# A nanobody against an L7Ae-like ribosomal protein

Target, the 50S ribosomal protein L7Ae-like protein from Eubacteriaceae: MPNGSLMKIDVETFKSSPKVIGLNQTMKKMRKDEIRFVVLAEDCDAHIAETVKEACKTHQVHCIVAGTKAEIGKACEIDRPAAVIGFLDE

Starting binder, a nanobody (VHH): QVQLQESGGGLVQAGGSLRLSCATSTHNINNYNMAWFRQAPGKEREFVAVLPRNTGITDYANSVKNRFTISRDNAKNTVYLQMNSLKPEDTAVYYCAATSSGKFNVANLGIWNWGQGTQVTVSS

Backbone model:
């Protein structure tokens, strides 16, 4: 069912926005204060989701839960699902 | 500092719709994370919707998800909140908010620049 904001996004703006893909890169950039906000998949592994949400709270970074891993991977134009996206501060 | 002006509030029956507008003549809204918050009598100001700058993504409070839509019209330098299926619980003063901060947290009310607010009243 179409319930996520990710299904109604401006695809061209999303594609051109600076970002990192994946938990490790997102956490690395967040510790360097380089993340604007995070997108977290609705079907993300619970342990990963908890880790990301806690880090976002600690670093004062907004966390958006939207879309499935498959939808996020498609929006990023990669050949795999993605659970975590960190949008870069630029 | 950006100066925001909300409009479009009013009285509406439950189940109805309303569109709020937020405009500025002082700055380009594309350079800001734009958000809507609301405050009901006796309650704290709460997050409603956010449109992070330059990403094409939006987010919403659970209480309004799938009923409210935040959007932007760059030609008019205006942000909108389309509110559908309104409930008496949506009655509040609605505030437009903007921040140019790189990172942001909707729970941190201190980083936002606020408009004056517009009243929305939903009658049963």
């Amino acid at each position: 069912m179409p319930n996520g904001s990710l299904m109604k996004i401006d695809v061209e703006t999303f594609k051109s926005s600076p970002k990192v893909i994946g938990l490790n890169q997102t956490m690395k950039k967040m510790r360097k204060d380089e993340i604007r906000f995070v997108v977290l998949a609705e079907d993300c592994d619970a342990h990963i989701a908890e880790t990301v949400k806690e880090a976002c709270k600690t670093h004062q970074v907004h966390c958006i839960v939207a879309g499935t891993k498959a939808e996020i991977g498609k929006a990023c134009e990669i050949d795999r699902p993605a659970a975590v996206i960190g949008f870069l501060d630029e | 500092q950006v100066q925001l002006q909300e409009s479009g509030g009013g009285l509406v029956q439950a189940g109805g719709s309303l569109r709020l507008s937020c405009a500025t003549s002082t700055h380009n809204i594309n350079n800001y994370n734009m958000a809507w918050f609301r405050q009901a009598p006796g309650k704290e100001r709460e997050f409603v919707a956010v449109l992070p700058r330059n990403t094409g993504i939006t987010d919403y409070a659970n209480s309004v998800k799938n009923r409210f839509t935040i959007s932007r019209d760059n030609a008019k330098n205006t942000v909108y909140l389309q509110m559908n299926s309104l409930k008496p619980e949506d009655t509040a003063v609605y505030y437009c908010a903007a921040t140019s901060s790189g990172k942001f947290n909707v729970a941190n009310l201190g980083i936002w620049n606020w408009g004056q607010g517009t009243q929305v009243t939903v009658s049963s």

The site centers on the target's strand residues R36, F37, I64 and F87 and loop residue H62, bordered by helix residues T13 and F14 and several other loop residues. Numbering runs sequentially along each chain, not by an antibody scheme. All structures and binding effects here are computed, and none is measured. Each mutant is made from and compared with the incumbent, the best design so far.

## The binder's loops near target H62

Q: Binder V106, in CDR3, rests against target H62. Is the mutant with V to Y at position 106 predicted to outperform the incumbent?

A: No, it is predicted to underperform badly. The tyrosine keeps that contact and adds a hydrogen bond to H62, but binder K103 loses packing with target D33 and R36, and binder N105 leaves target Q60. The bulky ring probably displaces its own loop.

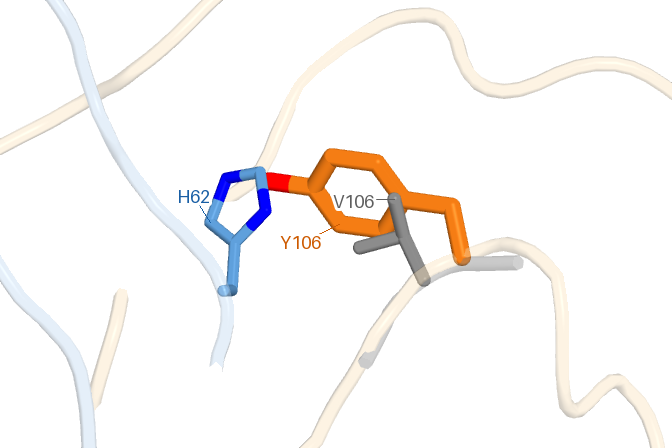
V to Y at position 106 beside target H62, with the old side chain gray, the new one orange and target residues blue. Here and below, any dashes link polar atoms that lie close in one sampled model; the description keeps to bonds found in a majority of the models.

Q: Binder N33, in CDR1, hydrogen-bonds to target R36. Binder F104, in CDR3, lies against target F37 and H62 and bonds to the H62 backbone. Do N to Y at position 33 and F to D at position 104 compromise predicted binding?

A: Yes, severely, and the mutant cannot be placed reliably on the target. A charged aspartate would suit the nonpolar F37 poorly, though the tyrosine could also be responsible.

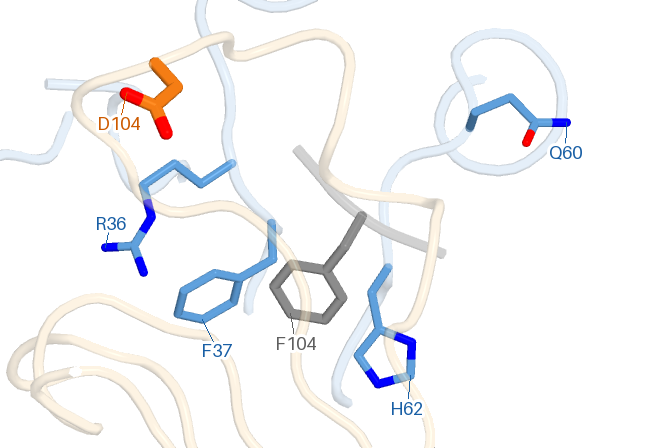
F to D at position 104, laid onto the incumbent's pose, with target R36, F37, Q60 and H62.

Q: Binder V50, in CDR2, grazes target H62, while binder F104 covers target F37 and H62. With V to N at position 50 and F to E at position 104, is weaker binding predicted?

A: Yes, far weaker binding is predicted, again without a trustworthy pose. Both mutants with an acid at position 104 fare badly, suggesting a need for nonpolar packing, but neither isolates that change.

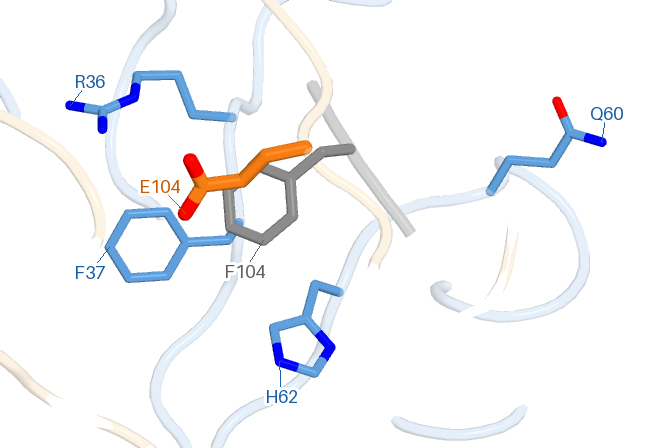
F to E at position 104, with target R36, F37, Q60 and H62.

## The target's helix and the surroundings of R36

Q: Binder G56, in CDR2, brushes target I9, D10 and T13; binder I111, in CDR3, has no steady contact. Does the mutant with G to S at position 56 and I to Q at position 111 bind more tightly in the model?

A: No, predicted binding is essentially unchanged, so the incumbent stays. S56 meets target D10, and Q111 remains uninvolved. Binder T55 and I57 gain contact with target T13, but hydrogen bonds from binder N33 to target R36 and binder N54 to target S17 disappear. Gains and losses may cancel.

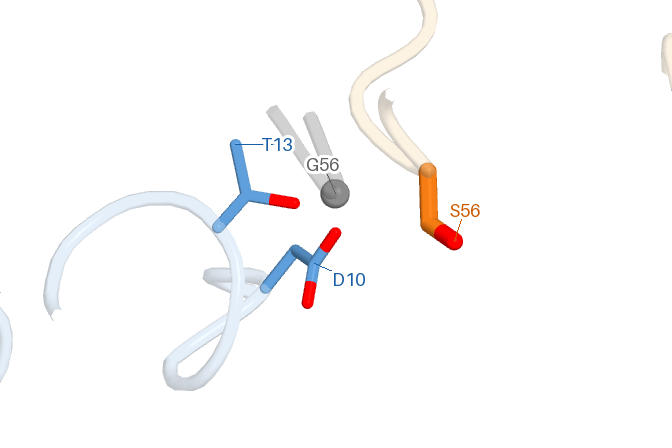
G to S at position 56, with target D10 and T13.

Q: In CDR2, binder R53 forms a salt bridge with target D89 and both lies against and backbone-bonds to target R36, despite their like charges. Binder T55 touches target F37 and F87. With R to S at position 53 and T to L at position 55, does the modelled grip tighten?

A: Seemingly not; the predicted grip loosens greatly. S53 hydrogen-bonds to target R36, but the salt bridge is gone. L55 adds contact with target T13, while binder I57 loses target F14 and F87. Either the lost charge pair or crowding by leucine could explain the result.

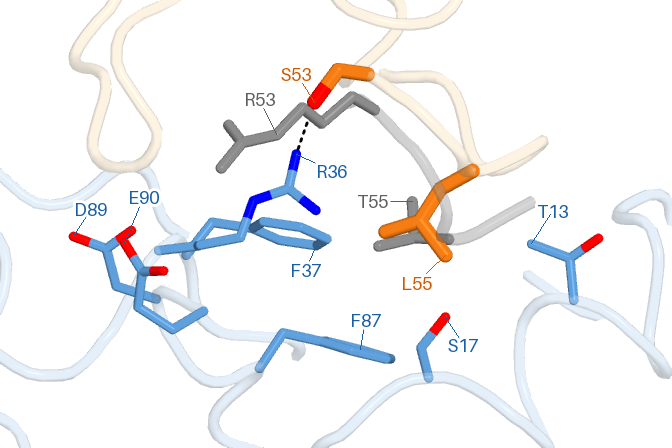
T to L at position 55 and R to S at position 53, with target residues including T13, R36, F37, F87 and D89.

Q: Binder R53 pairs with target D89. Binder K103, in CDR3, pairs with target D33, lies along target R36 and V61, and bonds to the target's H59 backbone. Is the mutant with R to F at position 53 and K to W at position 103 predicted to outperform the incumbent?

A: No, it falls far short in the prediction, and its placement is uncertain. Neither aromatic can form a salt bridge, so losing both charge pairs is a plausible cause.

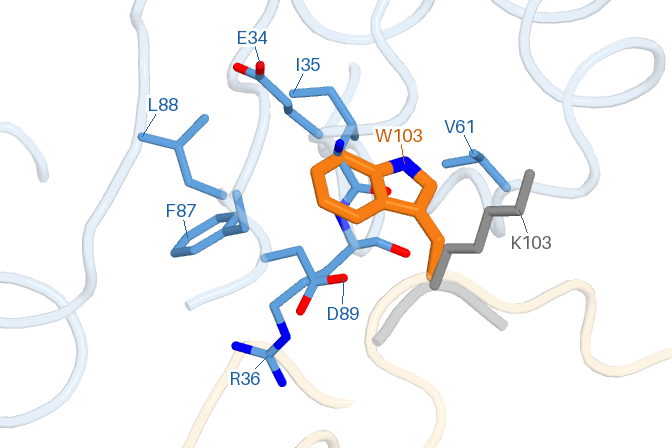
K to W at position 103, laid onto the incumbent's pose, with target residues including I35, R36, V61 and D89.

Q: Binder R53 engages target R36 and D89, and binder V106 touches target H62. Do R to K at position 53 and V to Y at position 106 compromise predicted binding?

A: Yes, heavily. K53 keeps only the backbone bond to R36, missing D89 despite its positive charge. Y106 again bonds to H62, and binder K103 again loses packing. Since the tyrosine alone does so poorly, the lysine's own cost is unclear.

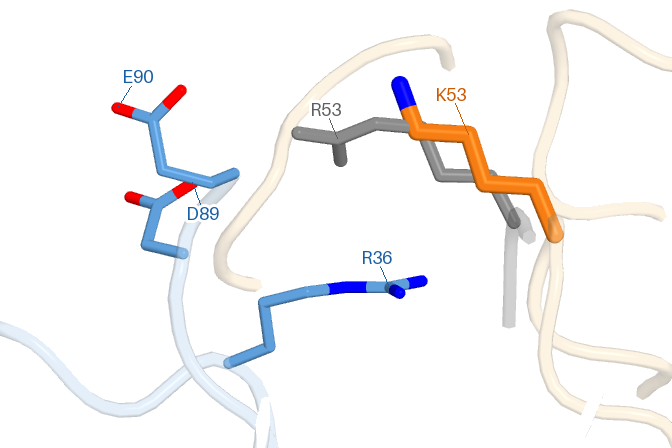
R to K at position 53, with target R36, D89 and E90.

Q: Binder K103 reaches target D33, R36, H59 and V61, while binder N105, also in CDR3, touches target Q60. With K to N at position 103 and N to A at position 105, is weaker binding expected?

A: Yes, weaker binding is expected. A105 still touches Q60, but N103 retains only R36. The short, neutral asparagine gives up the salt bridge and the bond to H59, making it the likelier cause.

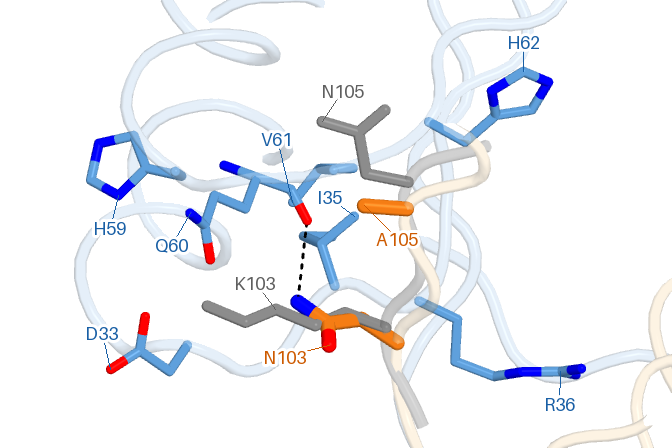
K to N at position 103 and N to A at position 105, with target residues including D33, R36, H59, Q60 and V61.

## The target's nonpolar patch and its rim

Q: Binder V50 skims target H62, and binder I57, in CDR2, sits against target F14 and F87. Does the mutant with V to A at position 50 and I to V at position 57 bind more tightly in the model?

A: No, predicted binding is about the same, and neither change is kept. A50 has no steady contact. V57 keeps both rings and adds target I9 and I64, while binder K103 loses packing. A smaller nonpolar side chain seems acceptable on this patch.

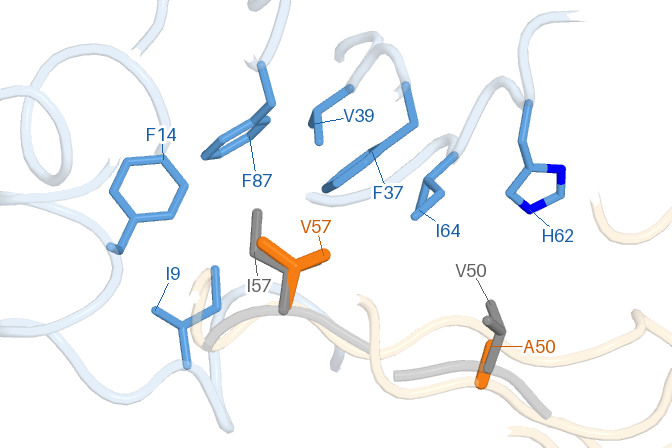
I to V at position 57 and V to A at position 50, with target residues including I9, F14, H62, I64 and F87.

Q: Binder T58, in CDR2, grazes target I64, and binder G102, in CDR3, grazes target R36 and D89. With T to Y at position 58 and G to A at position 102, does the modelled grip tighten?

A: Seemingly yes; predicted binding improves, and this mutant becomes the incumbent. Y58 leans on target K8, and A102 on target D89. Either added contact could help, and alanine may also stiffen CDR3, but the credit cannot be divided.

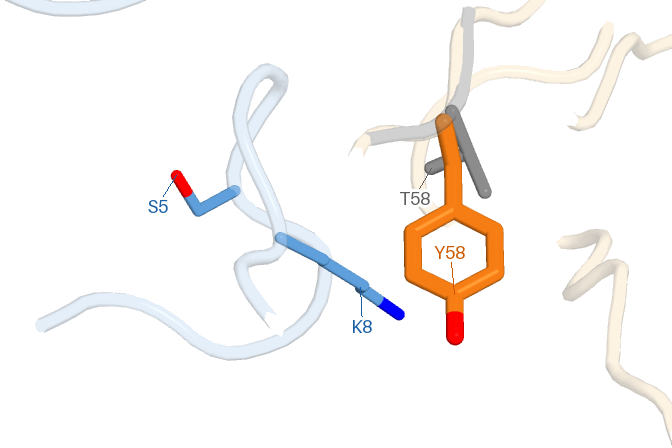
T to Y at position 58, with target S5 and K8.

Q: Binder P52, in CDR2, rests on target F37. Binder T55 touches target F37 and F87 and now shares a backbone hydrogen bond with target F14. Is the mutant with P to H at position 52 and T to L at position 55 predicted to outperform the incumbent?

A: No, it is predicted to do far worse, and no dependable pose emerges. Two larger side chains may overcrowd the space around F37.

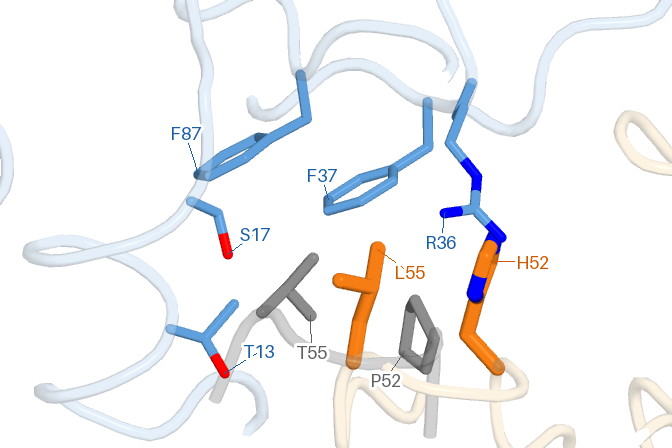
T to L at position 55 and P to H at position 52, with target T13, S17, R36, F37 and F87.

Q: In the incumbent, binder G56 bonds backbone to backbone with target D10. Does G to F at position 56 compromise predicted binding?

A: Yes, it does. F56 contacts D10 and makes a backbone bond to target T13, but the original backbone bond goes. So do those from binder N33, N54 and T55 to target R36, S17 and F14, respectively. A side chain here probably shifts CDR2 along the helix.

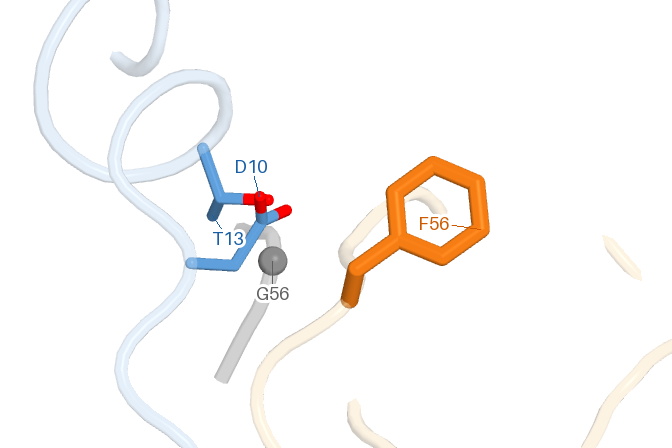
G to F at position 56, with target D10 and T13.

Q: Binder F104 covers target F37 and H62, and its backbone now bonds to those of target R36 and H62. With F to M at position 104, is weaker binding predicted?

A: No; better binding is predicted, and this mutant becomes the incumbent. M104 keeps all those contacts, while binder A102 loses target D89 and binder K103 loses target R36. The contacts do not explain the gain; flexible, nonpolar methionine may simply fit more comfortably than a rigid ring.

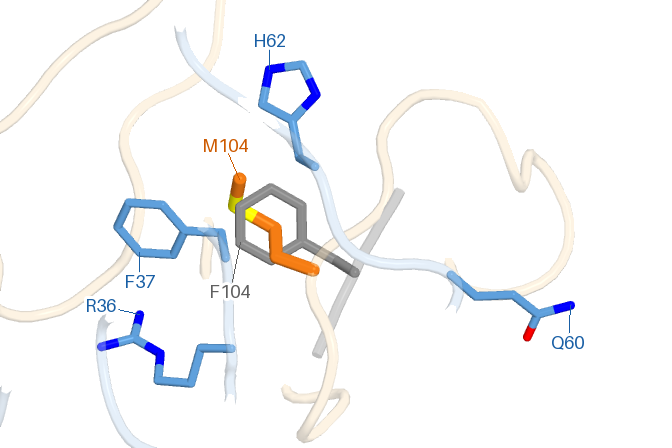
F to M at position 104, with target R36, F37, Q60 and H62.

## Along the binder's CDR2

Q: Binder G56 bonds to the target's D10 backbone, while binder T99, in CDR3, has no steady contact. Does the mutant with G to R at position 56 and T to S at position 99 bind more tightly in the model?

A: No, predicted binding is essentially unchanged, and the incumbent stands. S99 stays uninvolved. R56 contacts target D10 without a salt bridge and trades hydrogen bonds much as phenylalanine does. New packing by binder T55 and I57 on target T13, and by binder A102 on target D89, may offset the losses.

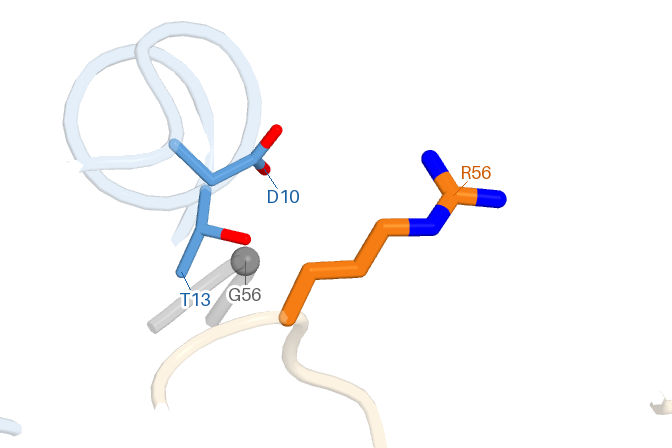
G to R at position 56, with target D10 and T13.

Q: Binder D59, in CDR2, hydrogen-bonds to target H62 and touches target I64. With D to A at position 59, does the modelled grip tighten?

A: Seemingly not; the predicted grip loosens. Alanine loses the hydrogen bond and only skims I64. The pose shifts, breaking the salt bridge between binder R53 and target D89, so the aspartate probably helps position the binder.

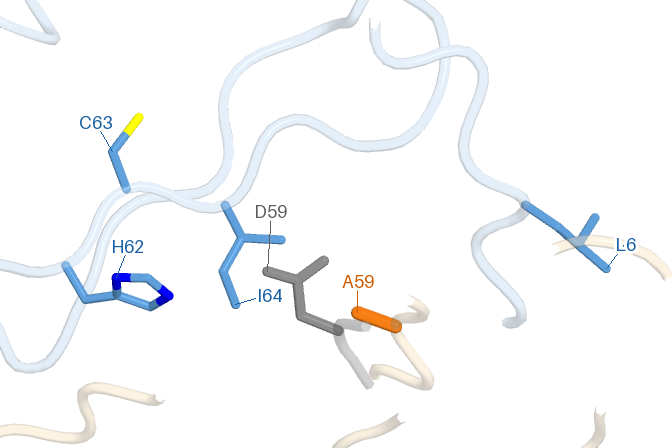
D to A at position 59, with target L6, H62, C63 and I64.

Q: Binder P52 sits against target F37. Is the mutant with P to V at position 52 predicted to outperform the incumbent?

A: No, it is predicted to underperform by a wide margin. Valine still touches F37, but binder R53 loses its salt bridge to target D89 and its packing with target R36, and binder N33 loses its bond to R36. Proline's rigid backbone probably shapes the loop, which would also fit the histidine result.

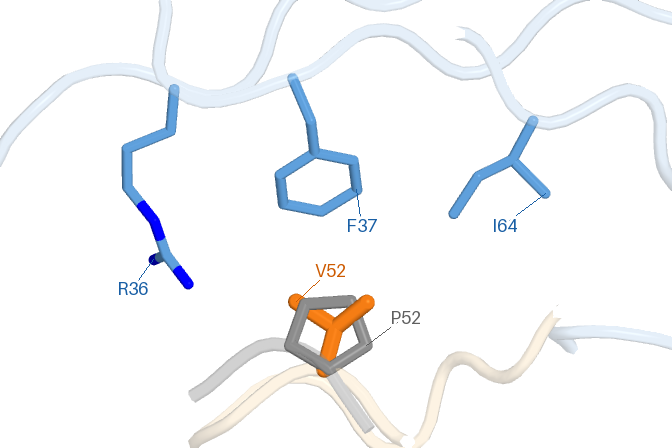
P to V at position 52, with target R36, F37 and I64.

Q: Binder Y58 now only brushes target K8 and I64, and binder I111 has no steady contact. Do Y to S at position 58 and I to Q at position 111 compromise predicted binding?

A: No, they are a predicted improvement, and both carry forward. S58 grazes target I64 and Q111 stays clear, so the contacts offer no explanation. The tyrosine appears dispensable, but neither change can be credited alone.

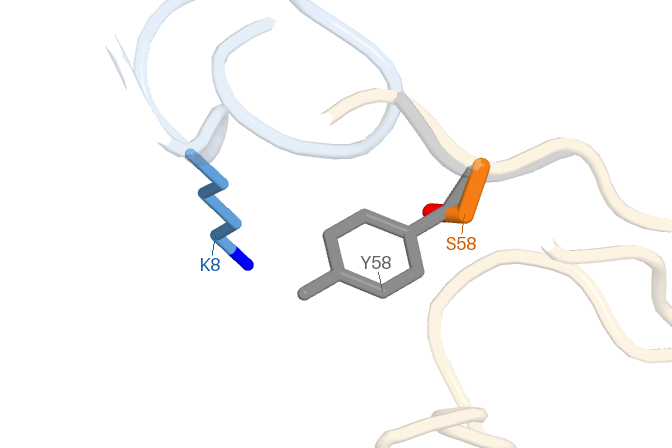
Y to S at position 58, with target K8.

Q: Binder D59 still bonds to target H62 and touches target I64. With D to S at position 59, is weaker binding expected?

A: Yes, weaker binding is expected. Serine keeps I64 but misses H62, and new contacts from binder I57 to target F14 and F87 do not compensate. Alanine loses the same hydrogen bond, pointing to the carboxylate as the useful feature.

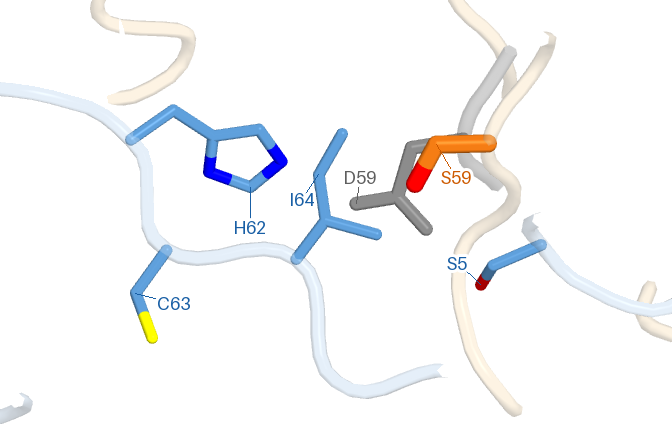
D to S at position 59, with target S5, H62, C63 and I64.

## The whole interface

The best design carries T to S at position 58, G to A at position 102, F to M at position 104 and I to Q at position 111. It is predicted to bind far better than the start, with a confidently modelled interface.

Final sequence: QVQLQESGGGLVQAGGSLRLSCATSTHNINNYNMAWFRQAPGKEREFVAVLPRNTGISDYANSVKNRFTISRDNAKNTVYLQMNSLKPEDTAVYYCAATSSAKMNVANLGQWNWGQGTQVTVSS

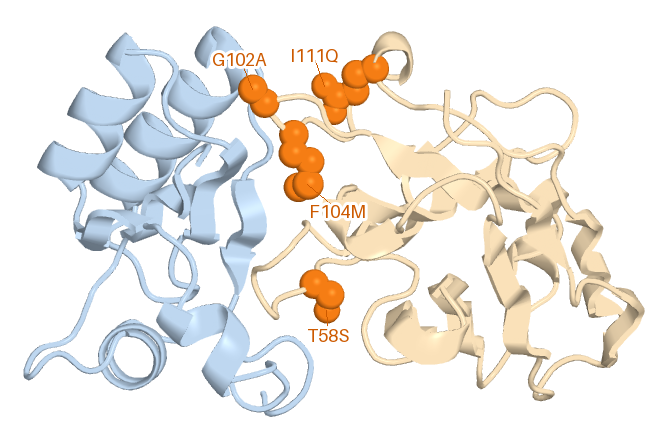
The final complex, with the target pale blue, the binder pale orange and side chains that differ from the start as orange spheres.

The predictions favor a nonpolar center on target F37, supplied by binder P52, T55, I57 and M104. Position 104 does better with methionine than phenylalanine, and its backbone bonds to target R36 and H62. Proline at 52 appears to hold CDR2 in shape, while position 57 seems to accept isoleucine or valine.

Around that center, the predictions favor binder R53 paired with target D89, binder K103 paired with target D33, and binder D59 bonded to target H62. Compact valine suits binder position 106, and no tested replacement improves on glycine at 56. Binder positions 58 and 111 contribute little contact and accommodate polar side chains.

The predictions argue against tyrosine at binder position 106, phenylalanine at 56, and replacing P52 or D59. Acids at 104, leucine at 55 and replacing R53 or K103 also look risky, though those changes are tested only alongside others. A new contact counts for little in these models when it disturbs the ones around it.